The target was bacterial ribosome-binding factor A, a protein that helps the small ribosomal subunit mature. The site spanned part of its β-sheet, the adjoining loops and flanking helices from both ends of the chain.

Target sequence: METRRTRRVADLLHHEIAWVLERELKDPRVGFVTVTGVKVSADLRHARVYYTVLGDEAQRAETQRGLDSARAFVRRAVGMRMRIKVVPDLKFVYDEAFERGLRTQAAIEDIADDAENPDR

The starting design was a helical minibinder of 88 residues: QKEPPKEEFKAVLKELRKGAKEFKNAKLVRQLLARAKAAFKRMQKSGNPSDYYMLNSILRQFKRFAKSKKRGRQRRRRRRRHERREEE

In silico complex, binder last:
Amino acid sequence: METRRTRRVADLLHHEIAWVLERELKDPRVGFVTVTGVKVSADLRHARVYYTVLGDEAQRAETQRGLDSARAFVRRAVGMRMRIKVVPDLKFVYDEAFERGLRTQAAIEDIADDAENPDR
Amino acid sequence: QKEPPKEEFKAVLKELRKGAKEFKNAKLVRQLLARAKAAFKRMQKSGNPSDYYMLNSILRQFKRFAKSKKRGRQRRRRRRRHERREEE
Repeated sequence: METRRTRRVADLLHHEIAWVLERELKDPRVGFVTVTGVKVSADLRHARVYYTVLGDEAQRAETQRGLDSARAFVRRAVGMRMRIKVVPDLKFVYDEAFERGLRTQAAIEDIADDAENPDR
Repeated sequence: QKEPPKEEFKAVLKELRKGAKEFKNAKLVRQLLARAKAAFKRMQKSGNPSDYYMLNSILRQFKRFAKSKKRGRQRRRRRRRHERREEE
């Protein structure tokens, strides 16, 4: 399933997709997006691009809509930047596990902070 | 060769913490810092270079945020002569 080659392609995609999202995508619906990981299928034809975004649920929803509509643009832009002959089809997936980890981290900090904050 | 990620990570965290003081009530800066800490924990656990890419993306996002806020406070004097790059 996961090979040295698919892992290498995923790492390259991570770097290039982040660049394109930050520098070339001009969709105002897309907020401050951070790519948290990329997983590529064994045949290198499909990639899931996991991401988080700053803001609330409305910003998350707008960002997902913007990323979905930008899939073809991002795939093309990444293809122009990389030397690979077949660029995987991209699917942007909100990284629920990463967000869960952020909530756990915040809870730990709240415990330390809790001593000063009477109300929350 | 492969060691630089730790030092670069520490530099990014330092820069983000400095930014947090400068923009101390900025929700975005706190959210960026939280994500940087999470990326570091993942990198320590997995050793994946992708977590380092994530951290660099977070730093770039912070730098763009900081420029936007400073531009609102800054005059546009001769300091912006970098448009001489378009030069001619």

All structures and binding effects described here were computed, not measured.

At the start, the binder's second helix ran from target Leu54 to target Phe98 and its neighbors. The third helix crossed the target strand at Val33 and Thr34 and reached target Asp11, His14 and Glu22. Each candidate was made from the best design so far, called the parent.

Under Leu32Tyr/Arg42Glu/Ile58Val/Gln61Ser, predicted affinity moved sharply downward. In the parent, binder Leu32 and Ile58 rested on target Leu54 and Thr34, while binder Arg42 and Gln61 hydrogen-bonded to the strand's backbone. The candidate could not be placed reliably, so the loss of those bonds was only a possible cause.

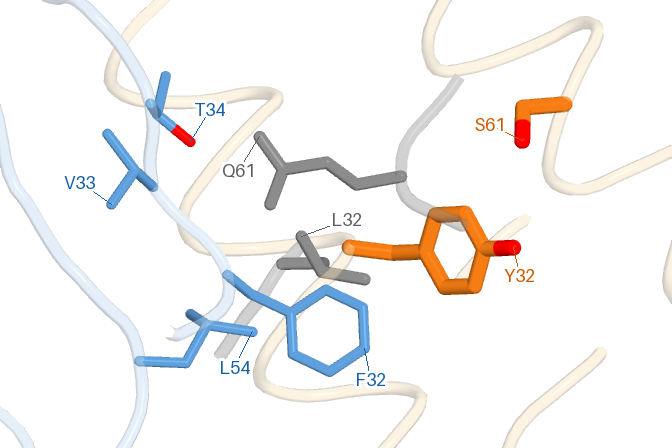
Gln61Ser and Leu32Tyr are overlaid on the parent's pose, with old side chains gray, new ones orange and target Phe32, Val33, Thr34 and Leu54 blue. Only one of the repeated predictions is pictured each time, with dashes for its possible hydrogen bonds; the discussion ignores those that don't recur across predictions.

Upon Asn48Asp/Ser50His/Arg60His, the complex was predicted to form far less readily, and no dependable pose emerged. Binder Ser50 had hydrogen-bonded to target Asp11, and binder Arg60 had paired with target Glu22. Histidine may have been too bulky for the first role and too short and weakly charged for the second.

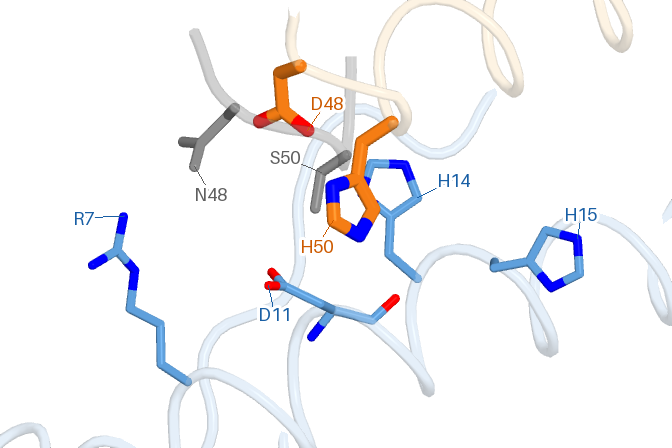
Ser50His and Asn48Asp are shown with target Arg7, Asp11, His14 and His15.

With Ala38Val/Ser57Lys/Arg64Asn, the modelled interface became weaker. The valine reached beyond target Phe98 to Gly101, Leu102 and Gln105, but the lysine traded serine's bond to target Glu22 for one to the Val33 backbone. The binder shifted and its Tyr53 left target Asp11 and His14, which may have outweighed the added packing.

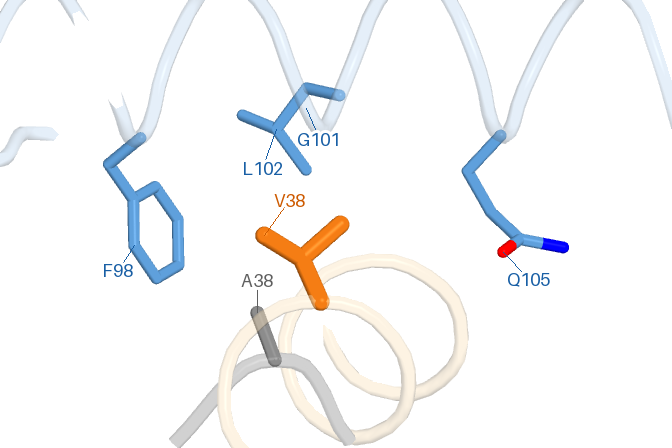
Ala38Val is shown with target Phe98, Gly101, Leu102 and Gln105.

Under Gln61Asn/Ala66Ile/Arg76Lys/Arg84Ala, computed affinity hardly moved, and the parent was kept. The shorter amide preserved the hydrogen bonds to target Val33 and Thr34 and added packing against Phe32, although binder Ile58 lost contact with target Thr34. The other mutated positions had no lasting contact with the target.

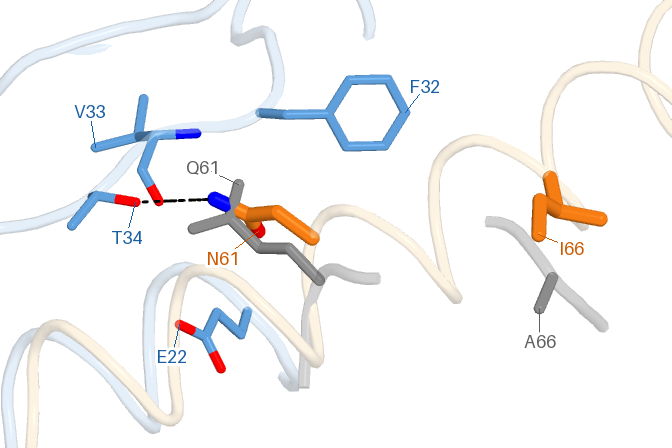
Gln61Asn and Ala66Ile appear with target Glu22, Phe32, Val33 and Thr34.

Upon Leu28Met/Ala38Gly/Asp51Glu/Arg64Gln, the modelled complex formed much less readily. Binder Leu28 had lain against target Phe32 and Leu54, and binder Ala38 against target Phe98. Glycine could have removed that packing and loosened the helix, but there was no trustworthy pose to confirm it.

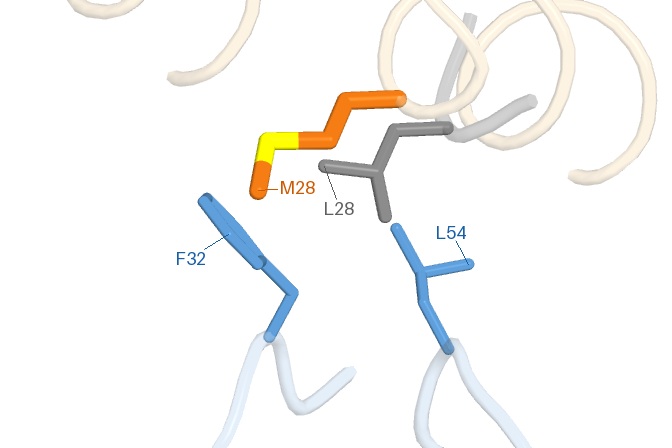
Leu28Met is overlaid on the parent's pose beside target Phe32 and Leu54.

With Ala34Leu/Arg35Met/Ala38Val/Gln61Asn, the predicted interface became stronger, and this candidate became the parent. Where alanine had only grazed target Leu102, leucine lay along Gln105, Ala106 and Glu109. Methionine gave up arginine's hydrogen bonds and its salt bridge to target Glu99 but stayed on Phe98 and Leu102, a nonpolar patch that the valine also covered. The asparagine again added contact with target Phe32. Both Ala38Val and Gln61Asn had appeared earlier without a gain, so the benefit plausibly depended on the combined hydrophobic face.

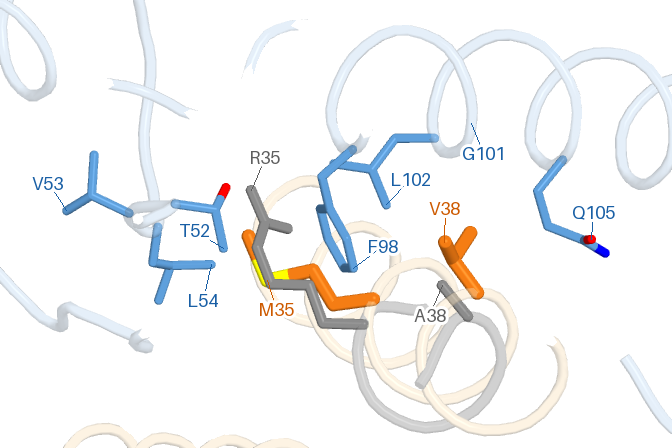
Arg35Met and Ala38Val are shown with target residues including Thr52, Phe98, Leu102 and Gln105.

Under Leu32Phe/Val38Ser/Arg42Tyr, expected affinity fell steeply. Phenylalanine kept the contact with target Leu54, but serine lost valine's reach to target Leu102 and Gln105. Tyrosine remained on target Phe98 without arginine's salt bridge to Asp95 or its bond to the Thr36 backbone. Thinner packing and lost polar anchors probably both contributed.

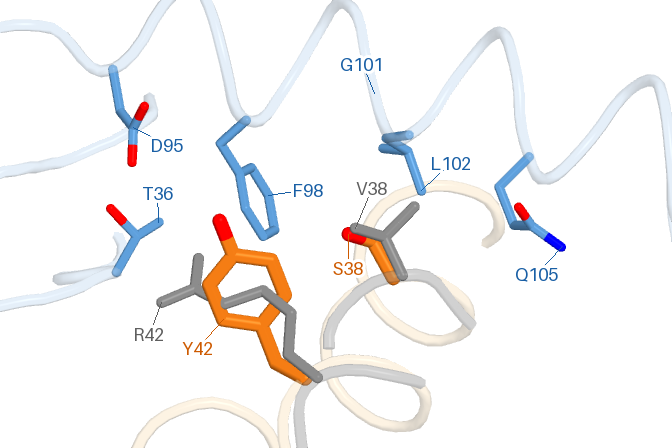
Val38Ser and Arg42Tyr appear with target Thr36, Asp95, Phe98, Leu102 and Gln105.

Upon Leu34Val/Ser50Gln/Arg64Phe, the complex was predicted to form about as readily, so nothing was carried forward. Glutamine added a bond to the backbone of target Val38, while the new valine stayed on the target's C-terminal helix and the phenylalanine on target Phe32. Packing lost by binder Leu28, Met35 and Met54 may have offset the extra bond.

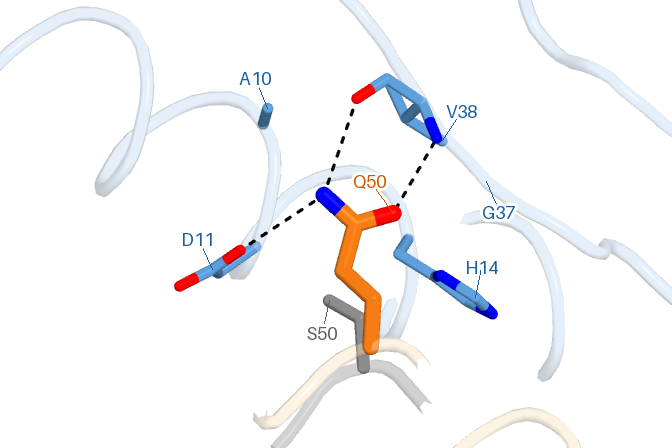
Ser50Gln is shown with target Asp11, His14, Gly37 and Val38.

With Met54Ala/Asn56Ala/Ile58Val, the computed interface grew stronger, giving a new parent. Binder Ala54 surrendered most of methionine's packing on target Thr34, Thr36 and Phe98, binder Val58 still touched target Thr34, and position 56 stayed out of contact. Binder Val38, Ala39 and Pro49 gained contacts with target Gly101, Phe98 and Asp11, respectively, suggesting that smaller side chains let the helices settle closer.

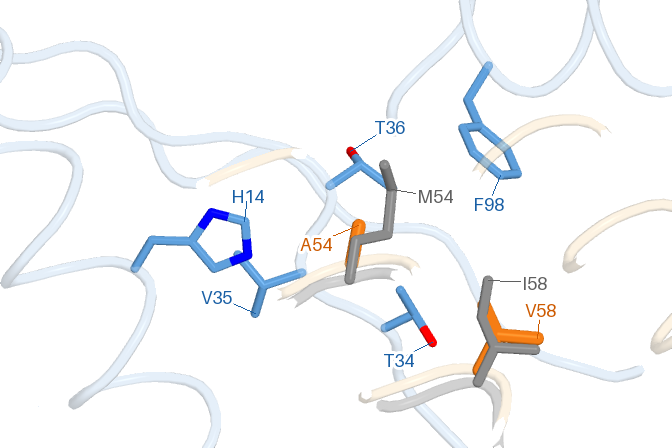
Met54Ala and Ile58Val appear with target His14, Thr34, Val35, Thr36 and Phe98.

Under Lys10Leu/Leu28Lys/Lys41Gln, predicted affinity stayed about level, and the parent remained. Binder Lys28 lay against target Leu54 as leucine had, presumably through its aliphatic stem, and binder Gln41 preserved the hydrogen bond to target Gln105. Binder position 10 was outside the interface.

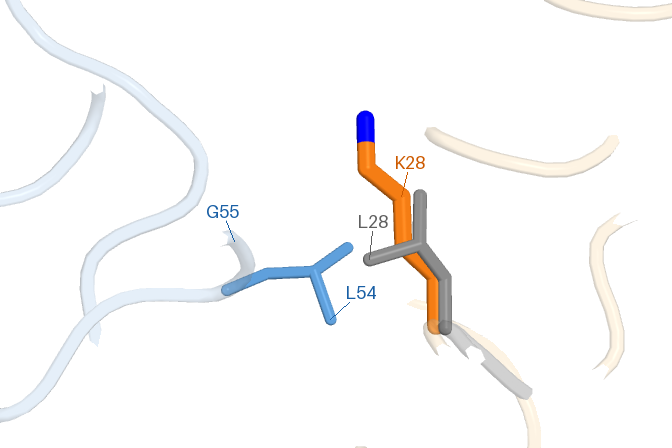
Leu28Lys is shown with target Leu54 and Gly55.

Upon Gln31Asn/Lys37Ala/Ser57Trp, the modelled complex formed far less readily. Asparagine lost the bond to the backbone of target Gly55, and alanine lost the salt bridge to target Glu109. Tryptophan spread over target Glu22 and Phe32 through Thr34 but dropped serine's hydrogen bond to Thr34. Its bulk may have driven the accompanying shift in pose.

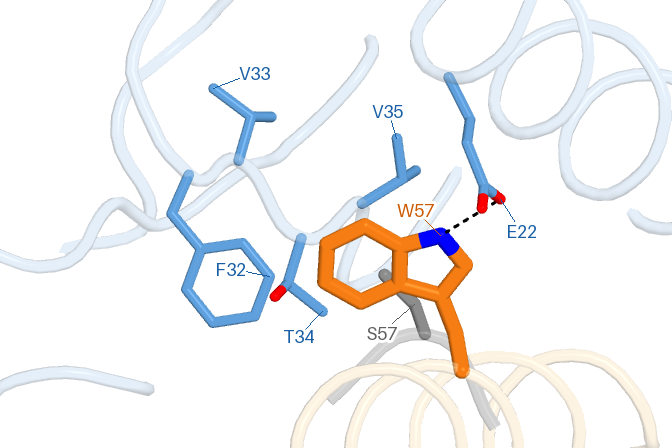
Ser57Trp is shown with target Glu22 and Phe32 through Val35.

With Pro5Ile/Asn48Ser/Lys69Ala, the interface was predicted to strengthen, and all three mutations were carried forward. None of these positions held a steady contact before or after, and elsewhere the binder lost contacts with target Gly101 and Ala106. The contacts did not explain this gain.

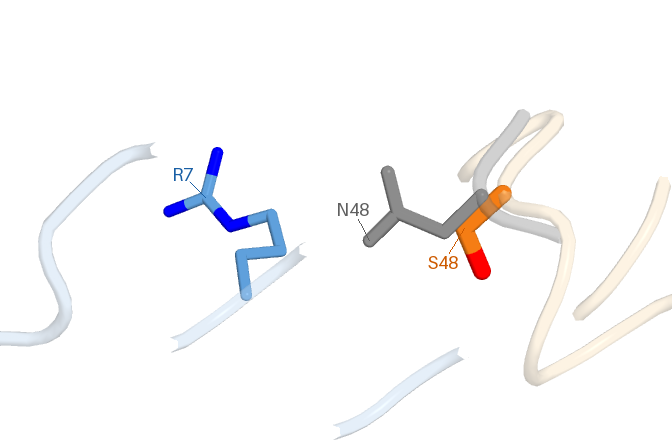
Asn48Ser is shown with target Arg7.

Under Gln31Glu/Lys37Arg/Arg42Gln/Tyr53Trp, computed affinity moved downward. Binder Glu31 and Arg37 reproduced the old contacts, and the tryptophan added target Asp11 to the packing on His14 and His15. Binder Gln42 stayed on target Phe98 but could not form the salt bridge to Asp95, the likeliest cost.

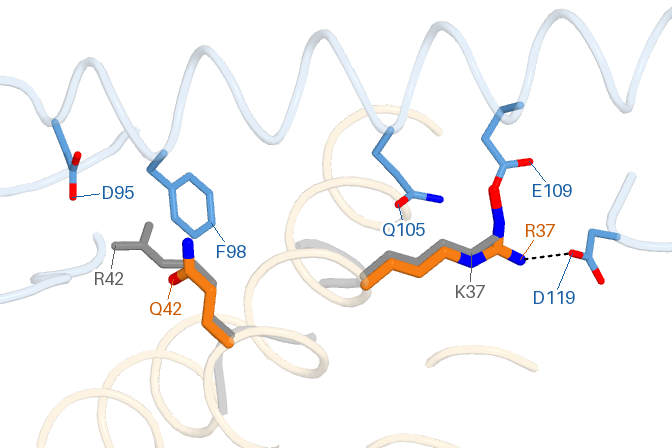
Lys37Arg and Arg42Gln appear with target Asp95, Phe98, Gln105 and Glu109.

Upon Gln31Leu/Leu32Ile/Lys37Trp, the complex was expected to form less readily. Both aliphatic replacements touched target Leu54, but leucine could not keep glutamine's bond to the target Gly55 backbone. Tryptophan bonded to target Gln105 and abandoned Glu109, while binder Val38 and Lys41 lost their hold on Gln105. A new salt bridge from binder Arg30 to target Glu109 apparently did not compensate.

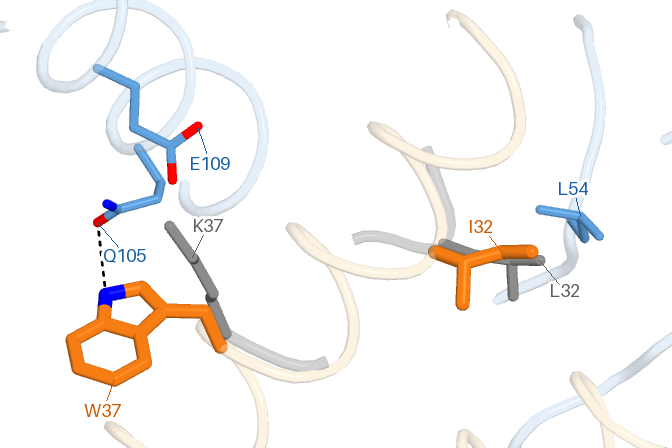
Lys37Trp and Leu32Ile are shown with target Leu54, Gln105 and Glu109.

With Lys37Arg/Arg42Asn/Asn61Thr, the modelled interface weakened. Binder Arg37 maintained the pairing with target Glu109, but binder Asn42 lost target Asp95 and scarcely reached Phe98. Threonine bonded to target Thr34 while missing Phe32 and the Val33 backbone. Either set of losses could have accounted for the decline.

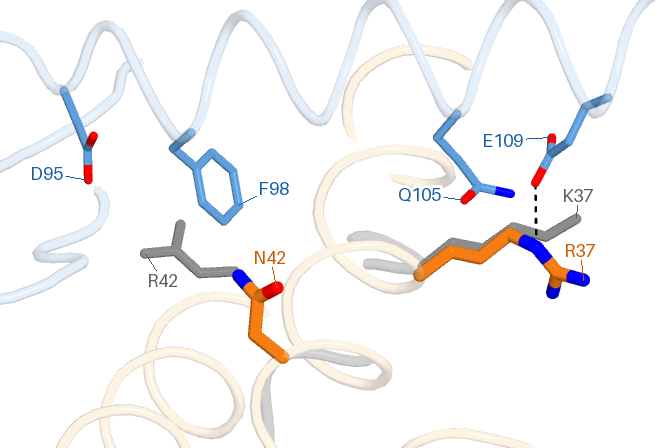
Lys37Arg and Arg42Asn appear with target Asp95, Phe98, Gln105 and Glu109.

Under Ala54Leu/Ser57Gln/Asn61Trp, predicted affinity declined. Each larger side chain found new partners: leucine met target Thr36, glutamine bonded to target His14 and the Val35 backbone, and tryptophan reached target Glu22. However, binder Met35 and Ala39 came off target Phe98, and binder Arg42 lost target Asp95. Bulk on the third helix seemed to come at the expense of the second.

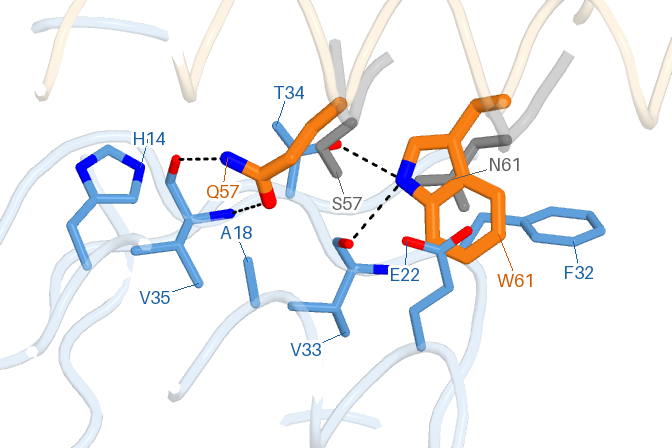
Ser57Gln and Asn61Trp are shown with target His14, Ala18, Glu22 and Phe32 through Val35.

Upon Glu3Lys/Pro49Ala/Ser68Gln, the computed complex formed about as readily, leaving the parent in place. Alanine took over proline's contact with target Asp11, binder position 68 still only brushed target Phe32, and binder position 3 remained uninvolved.

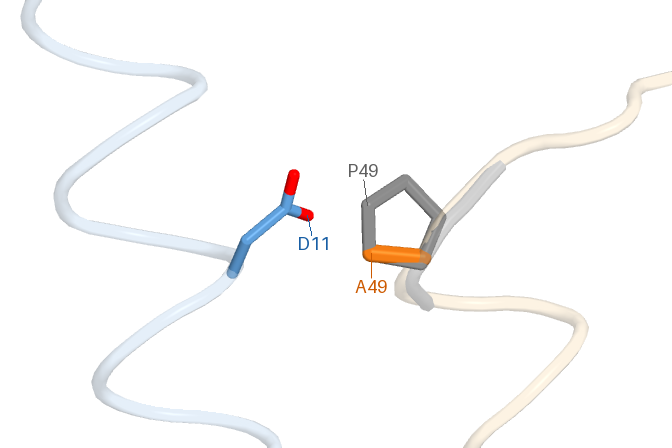
Pro49Ala is shown with target Asp11.

With Arg30Gly/Lys37Leu/Arg42Tyr/Ser57Asp, the predicted interface became far weaker, and the binder had no reliable placement. The three basic residues had paired with target Asp110, Glu109 and Asp95, respectively, and the serine had bonded to target Thr34. Removing those charges while adding an aspartate probably suited this acidic surface poorly.

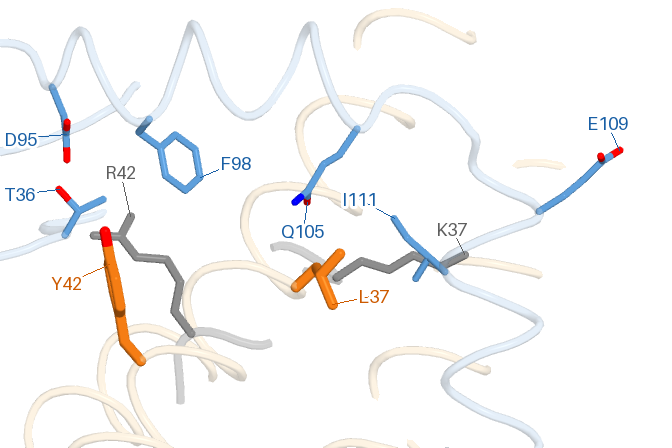
Lys37Leu and Arg42Tyr appear with target Asp95, Phe98, Gln105 and Glu109.

Under Leu34Tyr/Arg42Leu/Tyr53Ser, expected affinity moved downward. Binder Tyr34 met target Ile108 instead of Gln105 and Ala106, the leucine kept target Phe98 but lost Asp95, and the serine kept target His14 but lost His15. The binder also repositioned and its Arg30 parted from target Asp110, so the penalty may have had several sources.

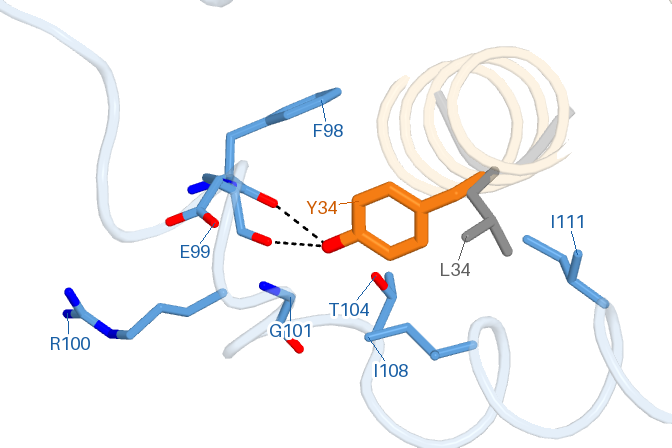
Leu34Tyr is shown with target residues including Phe98, Gly101, Thr104 and Ile108.

The best design overall combined Ala34Leu/Arg35Met/Ala38Val/Gln61Asn, Met54Ala/Asn56Ala/Ile58Val and Pro5Ile/Asn48Ser/Lys69Ala. It was predicted to bind far better than the starting design, and its interface was modelled with confidence.

Final sequence: QKEPIKEEFKAVLKELRKGAKEFKNAKLVRQLLLMAKVAFKRMQKSGSPSDYYALASVLRNFKRFAKSAKRGRQRRRRRRRHERREEE

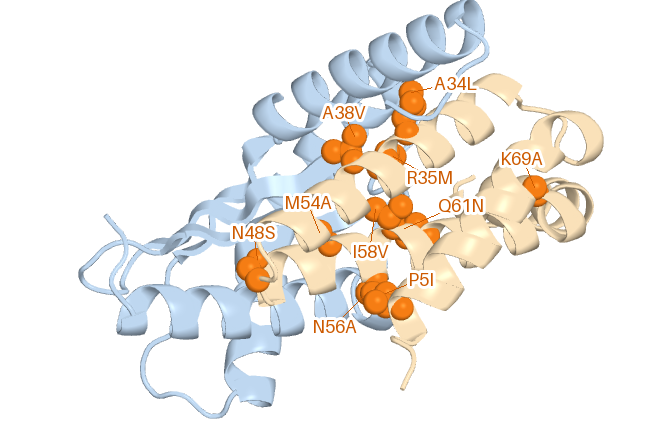
The final complex is shown with the target pale blue, the binder pale orange and side chains that differ from the start as orange spheres.

The predictions favored a hydrophobic face on the binder's second helix, with Leu34, Met35, Val38 and Ala39 covering target Phe98, Leu102, Gln105 and Ala106. Around it they favored basic side chains, with binder Arg30, Lys37 and Arg42 paired to target Asp110, Glu109 and Asp95. Every candidate that replaced Lys37 or Arg42 fared worse, although no mutation was tested alone. Binder Gln31 and Leu32 held the target's Leu54–Gly55 loop, while binder positions 28 and 41 tolerated replacements that kept their contacts.

On the third helix, the predictions favored compact side chains over the strand: binder Ala54, Ser57 and Val58, with an amide at position 61 bonding to target Val33 and Thr34. Binder Ser50 and Tyr53 met target His14, and binder Arg60 paired with target Glu22. The predictions disfavored combinations that added bulk at binder position 57, put glycine or serine at position 38, or removed the positive charges facing the target's acidic residues.